The target is a bacterial glycosyltransferase family 1 protein.

Target sequence: MQKRIIDIDYQDTLDGPKGKLLADFMAATLKHGHDVRIASFGMVPRREKLIEIYGSFMASVLVVSKNTLIEGYAQTGAMMHDILVDDNPVVREDEAGFKDFCNRWVHPESATLIEELQDIARTELGFEWKPQVLEC

Starting minibinder sequence: QLKAKTFEEIVEVVFEMLKSLLKEYPDNIVNALSKSEKGKLLLKAALKYQARKFIKRNFPKVSKEKSEKVVDEAMKKAEPEVEEKIKKVKEANQ

Predicted complex (target, then binder):
């Protein structure tokens, strides 16, 4: 299985009402050999605080600025995101050129969030995700 | 707080934030992005993104519909500033 990268926004995504569910998905993704990043323009708590809030798996999560990803695209053509969970992506799905910046996007408030993440896990990440945290 | 801001007042605050962001945006990145239509789309998308996040943080009671209209107006006001930044960066790199 090809190693993938999952990007999760912090503000209004990981720090929002679905944060514990997303953290469970992030931990499962790391466990199955993929990379996970918190990709944000805004302030993100220090790693010690992230571990306190979400769990020890946060020690393995990369924190990256979306500006750094934009710079990477500008300099090398590197795609900003592979799989993205974000309430407000930089390039919106309905905008022209979206696929040049992101392969797959999920809204954290989607009514079908769990099913969408399960589909991603199965089809892109190579595992069956069974949420350990009840949504709500 | 108890003070409500008008649509026009919010547009001006967002516009001033966009001007400040443009001033501080790295010249080499602006230059690289301005070389293609996809790069220009990304530059504009990044500015719009910052405007949406700024409104949500600083004016959380503004509806999504009003917020999108504010972003559109602020981006219109910022368009000359974006073009000026691109021009200055290109001249500096010749």
């Amino acid at each position: 299985m090809q190693k993938r990268i999952i990007d999760i926004d912090y503000q209004d995504t990981l720090d929002g009402p679905k944060g514990k569910l997303l953290a469970d998905f992030m931990a499962a993704t790391l466990k199955h050999g993929h990379d996970v990043r918190i990709a944000s323009f805004g302030m993100v708590p220090r790693r010690e605080k992230l571990i306190e809030i979400y769990g020890s798996f946060m020690a393995s999560v990369l924190v990256v600025s979306k500006n750094t990803l934009i710079e990477g695209y500008a300099q090398t053509g590197a795609m900003m995101h592979d799989i993205l969970v974000d309430d407000n992506p930089v390039v919106r799905e309905d905008e022209a050129g979206f696929k040049d910046f992101c392969n797959r996007w999920v809204h954290p408030e989607s009514a079908t969030l769990i099913e969408e993440l399960q589909d991603i896990a199965r089809t892109e990440l190579g595992f069956e995700w069974k949420p350990q945290v009840l949504e709500c | 707080q108890l003070k409500a801001k008008t649509f026009e007042e919010i547009v001006e605050v967002v516009f001033e934030m966009l001007k400040s962001l443009l001033k501080e945006y790295p010249d080499n990145i602006v230059n690289a992005l301005s070389k293609s239509e996809k790069g220009k789309l990304l530059l504009k998308a990044a500015l719009k993104y910052q405007a949406r996040k700024f409104i949500k943080r600083n004016f959380p009671k503004v509806s999504k519909e009003k917020s999108e209209k504010v972003v559109d107006e602020a981006m219109k006001k910022a368009e000359p500033e974006v073009e000026e930044k691109i021009k200055k960066v290109k001249e500096a790199n010749q």

All structures and outcomes here come from computation, so every statement about binding is a prediction rather than a measurement.

The first variant makes the binder mutations Ala46Met and Lys90Gln, and it scores above the starting design. In helix 3, Ala46 only grazes the target's Ile70 and Val90, whereas the longer methionine packs against Ile70. Position 90 of the binder makes no lasting contact either way, so better hydrophobic packing is the likelier explanation. Both mutations are kept.

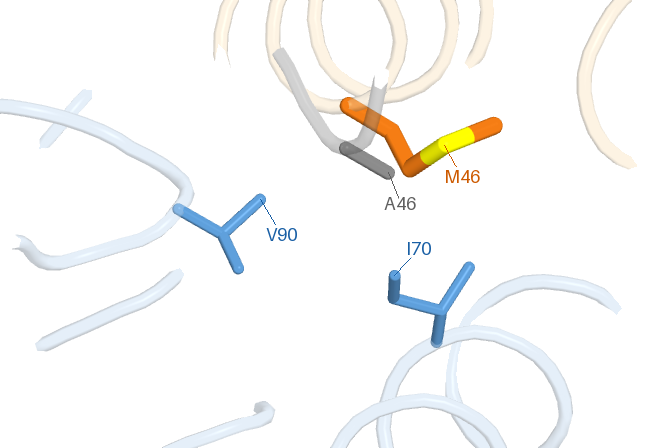
Ala46Met beside the target's Ile70 and Val90, with the old side chain in gray, the new one in orange and target residues in blue. The close-ups each come from a single predicted structure, whose polar contacts are dashed; the description keeps to bonds found in a majority of the models.

Leu33Glu, Leu41Ile, Tyr49Leu and Glu68Val together score far below the best design so far. No reliable binding pose emerges. The original Tyr49 lies against the target's Phe41, Asn88 and Val90, and Leu33 against its Tyr73 and Ala74. Losing the aromatic ring or adding charge at a nonpolar contact could each be costly.

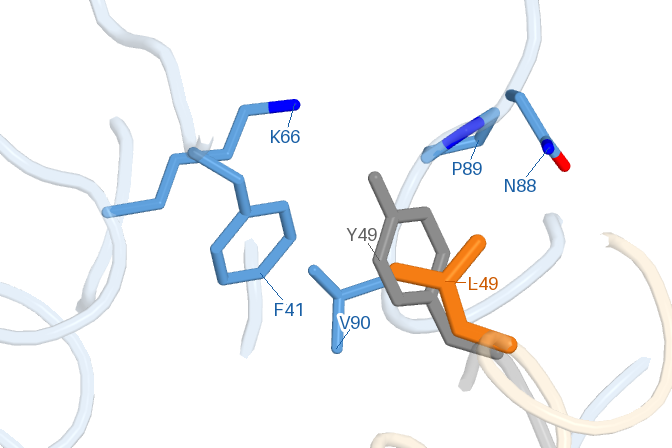
Tyr49Leu with the target's Phe41, Asn88 and Val90.

The combination of Leu42Gln, Tyr49Asp and Arg52Met is predicted to be strongly deleterious. The model cannot place this binder with confidence. Leu42 normally nestles among the target's Ile70, Tyr73, Met80 and Phe101, a greasy site ill suited to an amide. The variant also gives up the Tyr49 ring and the hydrogen bonds from Arg52 to the target's Asn88 and Pro89 backbone.

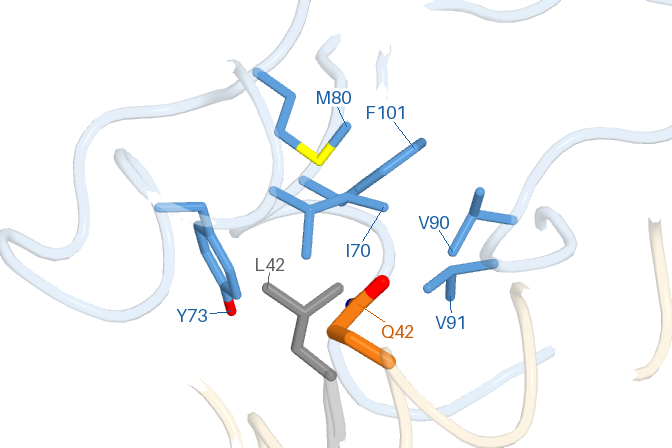
Leu42Gln among the target's Ile70, Tyr73, Met80 and Phe101.

With Met17Asp and Leu42Lys, the design again scores far lower. Its pose is uncertain, plausibly because lysine brings a charge into the hydrophobic site that leucine filled. Met17, in helix 1, has no steady contact with the target, though an aspartate there might disturb the binder's own fold.

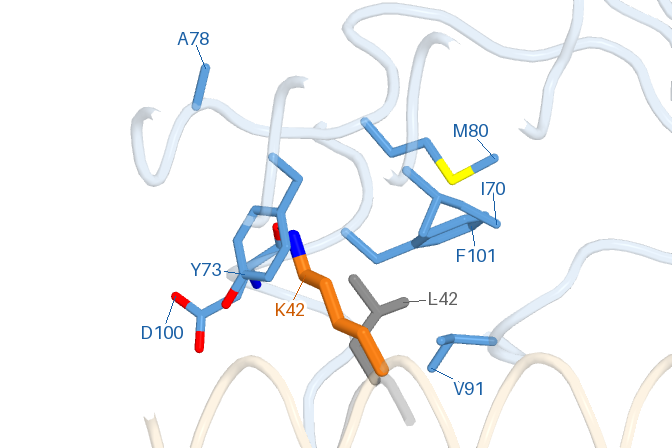
Leu42Lys near the target's Ile70, Tyr73, Met80 and Phe101.

Next come Ala45Ser and Gln50Met, a pair predicted to be beneficial. Serine preserves alanine's packing on the target's Val91, and its hydroxyl adds a hydrogen bond to the target's Glu95. Methionine settles against the target's Phe41, which glutamine hardly reached. Either gain in helix 3 could matter, and both mutations are carried forward.

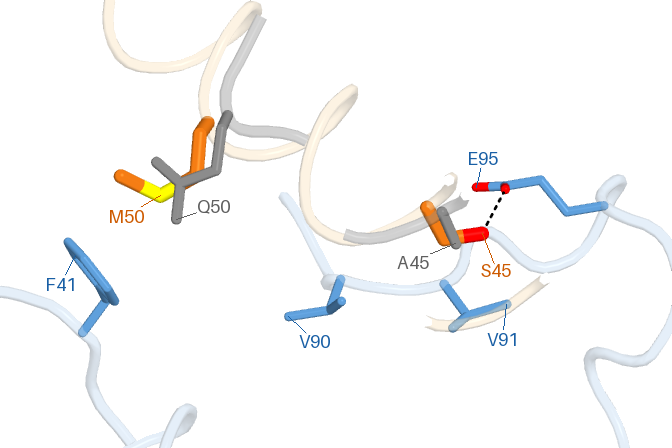
Ala45Ser and Gln50Met with the target's Phe41, Val91 and Glu95.

A variant carrying Tyr25Glu and Lys53Glu scores below the best design so far. The loop residue Tyr25 loses its hydrogen bond to the target's Asn67, and Leu42 slips off the target's Ile70. Glu53 does form a hydrogen bond with the target's Asn88, which lysine only brushed, but this apparently fails to compensate.

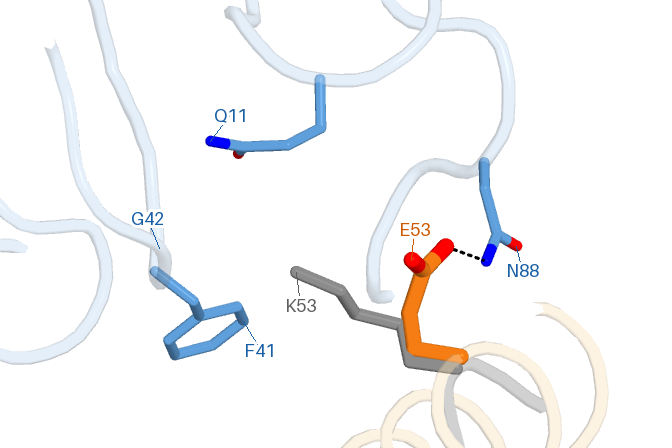
Lys53Glu near the target's Gln11 and Asn88.

Combining Lys38Arg, Gly39Tyr, Ser45Pro and Glu68Ala is predicted to be highly deleterious. The binder shifts, and Arg38 hydrogen bonds to the target's backbone at Tyr73, Ala74 and Gln75 in place of lysine's salt bridge with Asp100. Tyr39 finds no stable partner. Pro45 loses the bond to the target's Glu95 and may distort helix 3, while Ala68 loses the salt bridge to its Arg92. Some contacts appear elsewhere, but helix 2 sheds much of its packing.

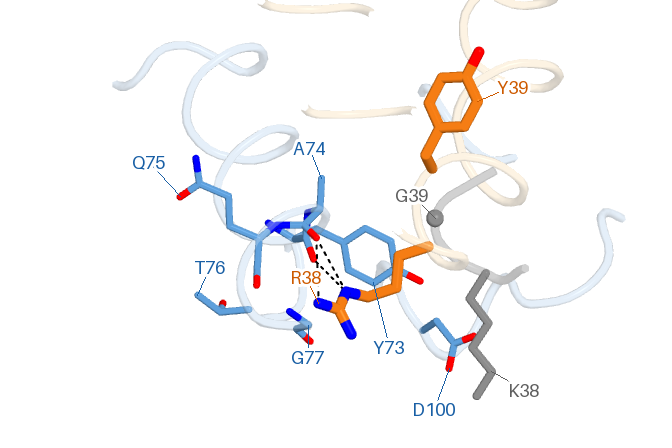
Lys38Arg and Gly39Tyr with the target's Tyr73, Ala74, Gln75 and Asp100.

Leu33Val, Lys38Gln and Lys48Gly yield a lower-scoring design. The shorter valine still reaches the target's Ala74 but no longer its Tyr73. Gln38 packs on Tyr73 and trades the salt bridge with the target's Asp100 for a hydrogen bond, while Gly48 drops a marginal contact with its Glu95. Leu42 also loses the target's Phe101, so thinner hydrophobic packing may contribute.

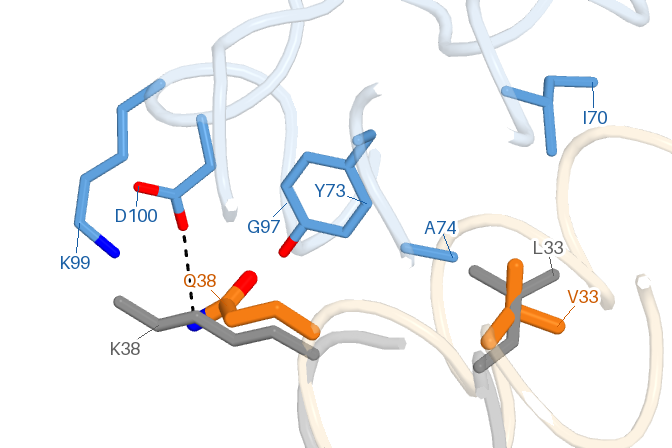
Lys38Gln and Leu33Val near the target's Tyr73, Ala74 and Asp100.

The set Lys38Met, Leu41Ala, Leu42Arg and Lys53Glu scores far below the best design so far. It has no convincing pose. Leu41 and Lys53 had only slight contacts to lose, and Lys38 its pairing with the target's Asp100. The chief suspect is Arg42, another charge where leucine met nonpolar side chains.

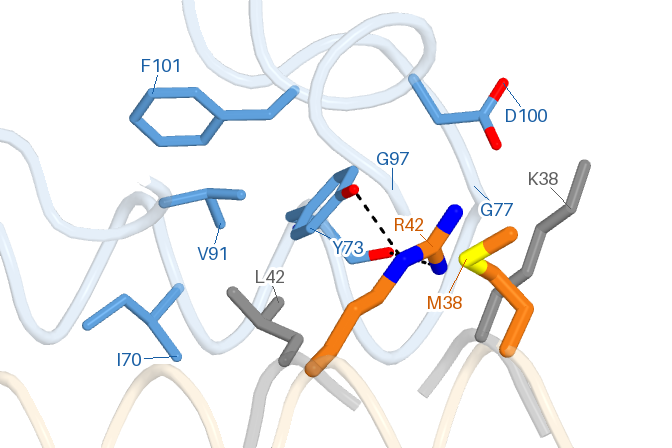
Leu42Arg and Lys38Met with the target's Ile70, Tyr73, Asp100 and Phe101.

For Lys38Trp with Ser45Ile, the prediction is strongly deleterious. Here too the binder finds no dependable position. Isoleucine cannot make serine's hydrogen bond to the target's Glu95 and may crowd its Val91, while tryptophan may be too bulky beside its Asp100.

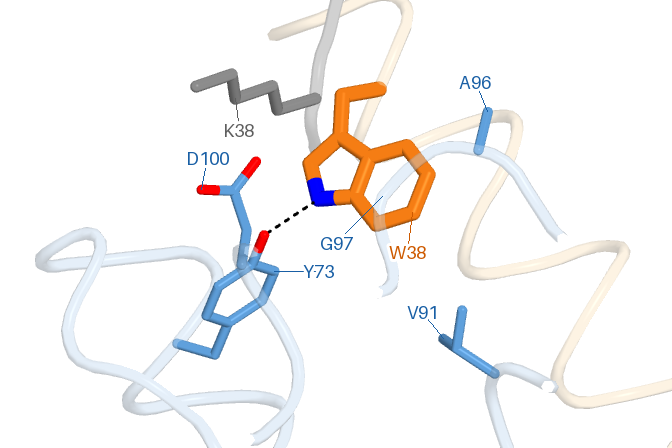
Lys38Trp near the target's Tyr73 and Asp100.

Ala32Glu, Lys38Leu and Ala51Gly together score above the best design so far. Leu38 forfeits the salt bridge but packs on the target's Asp100 and Phe101, extending the hydrophobic contact beside Leu42. Glu32 rests on the target's Ala74 as alanine did, and position 51 stays out of contact. Leucine is the plausible contributor, though it is not tested alone. All three are retained.

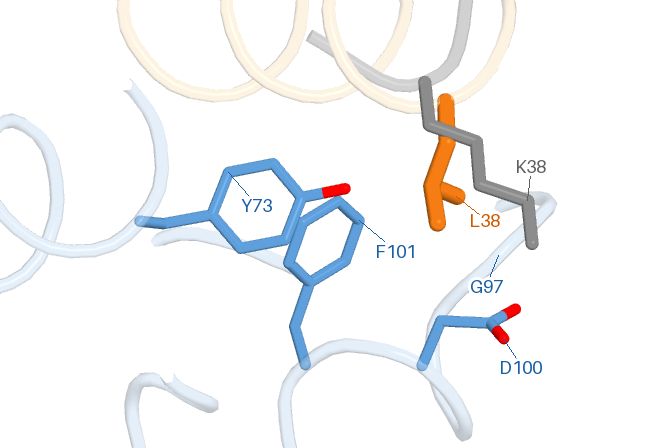
Lys38Leu with the target's Tyr73, Asp100 and Phe101.

The variant with Gly39Arg, Lys48His, Met50Trp and Arg52Glu is predicted to be very deleterious. No trustworthy complex is modelled. Glutamate might seem a good match for the target's nearby Arg92, yet it cannot donate the hydrogen bonds that Arg52 makes to the target's Asn88 and Pro89 backbone. Added bulk at binder positions 39 and 50, beside the target's Tyr73 and Phe41, could also interfere.

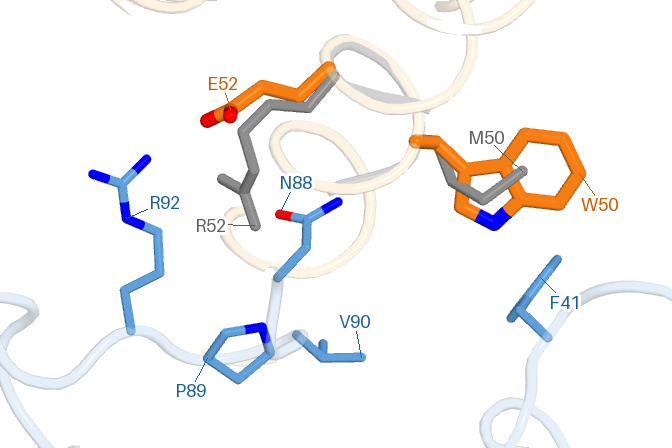
Arg52Glu and Met50Trp, laid onto the earlier design's pose, with the target's Phe41, Asn88, Pro89 and Arg92.

Pairing Arg52Lys with Glu68Ile gives a design that scores far lower. Lysine keeps the hydrogen bond to the target's Asn88 but loses both the bond to its Pro89 backbone and the packing on its Arg92, suggesting that arginine's flat guanidinium group offers more than charge. In helix 4, Ile68 gives up the salt bridge to that same Arg92 and makes no steady contact instead.

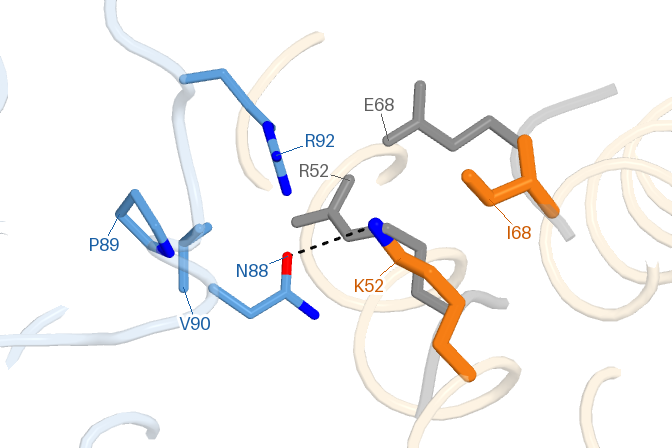
Arg52Lys and Glu68Ile near the target's Asn88, Pro89 and Arg92.

Val13Ile, Lys56Arg, Phe59Leu and Glu68Ile are jointly predicted to be beneficial. With Arg52 present, Ile68 now packs on the target's Arg92, which points to Arg52Lys as the likelier problem in the previous variant. Arg56 maintains the salt bridge to the target's Asp12, and positions 13 and 59 make no steady target contact. Elsewhere, Tyr49 gains packing on the target's Lys66 and Lys64 pairs with its Asp87, although Tyr25 loses its hydrogen bond. All four mutations are adopted.

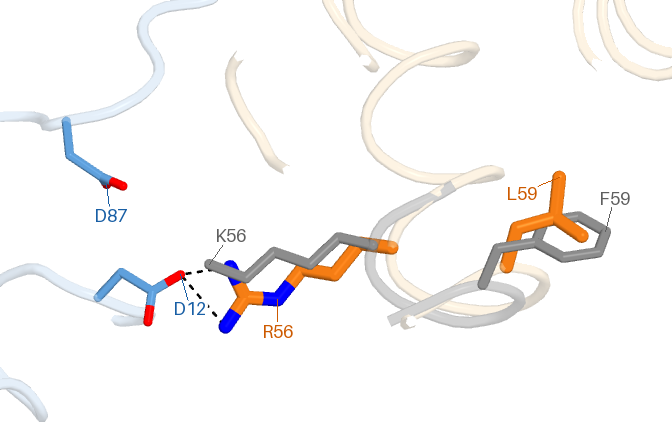
Lys56Arg and Phe59Leu with the target's Asp12 and Asp87.

Introducing Ile10Leu, Asn31Tyr and Arg56Lys is predicted to be neutral. Positions 10 and 31 do not engage the target before or after, and lysine bridges to the target's Asp12 just as arginine does. Either positive residue seems adequate here, and the best design so far stays unchanged.

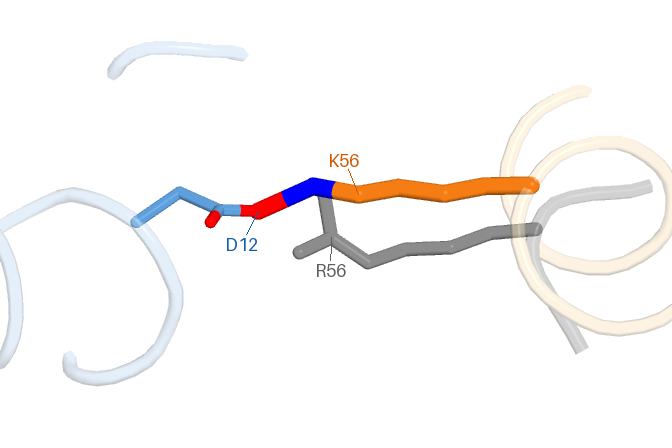
Arg56Lys beside the target's Asp12.

A variant with Leu38Met and Leu42Pro scores far below the best design so far. Its placement on the target is unresolved. The two leucines had covered the target's Tyr73, Met80 and Phe101 between them. Methionine is a mild substitution, whereas proline probably both removes packing and disrupts helix 3.

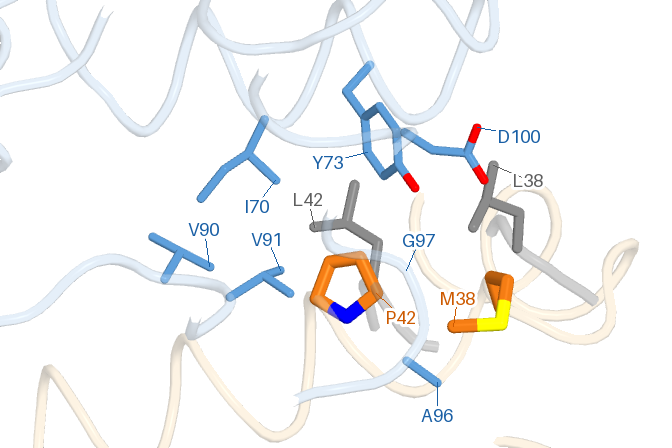
Leu42Pro and Leu38Met near the target's Ile70, Tyr73 and Asp100.

The best design overall carries Val13Ile, Ala32Glu, Lys38Leu, Ala45Ser, Ala46Met, Gln50Met, Ala51Gly, Lys56Arg, Phe59Leu, Glu68Ile and Lys90Gln. It scores far above the starting design and has a confidently predicted interface.

Final sequence: QLKAKTFEEIVEIVFEMLKSLLKEYPDNIVNELSKSELGKLLLKSMLKYMGRKFIRRNLPKVSKEKSIKVVDEAMKKAEPEVEEKIKKVQEANQ

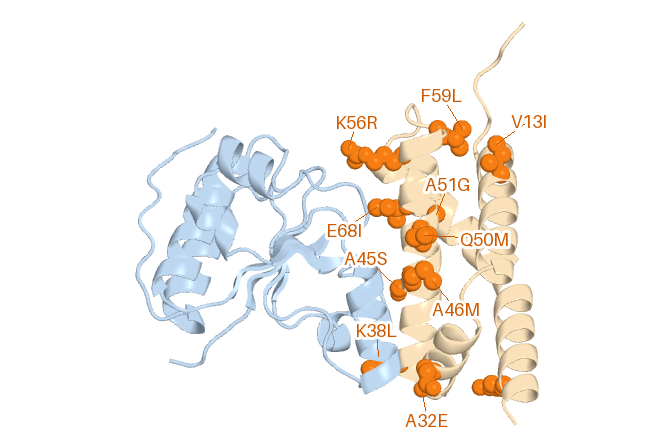
The final complex, with the target in pale blue, the binder in pale orange and side chains that differ from the start as orange spheres.

Against this target, the predictions favor an interface built on helix 3, with support from Ile29 and Leu33 in helix 2. Leucines at binder positions 38 and 42 cover the target's Tyr73, Met80 and Phe101, Met46 reaches its Ile70, and Tyr49 and Met50 meet its Phe41. The favored polar residues are a small hydroxyl at 45 for the target's Glu95, arginine at 52 for its Asn88 and Pro89, and a positive charge at 56 for its Asp12. The starting salt bridges at 38 and 68 appear dispensable when packing replaces them.

The predictions argue against polar or charged residues at 42, proline within helix 3, a larger side chain at 45, and replacing Leu33, Tyr49 or Arg52. Because every variant combines mutations, these preferences for individual positions remain inferences.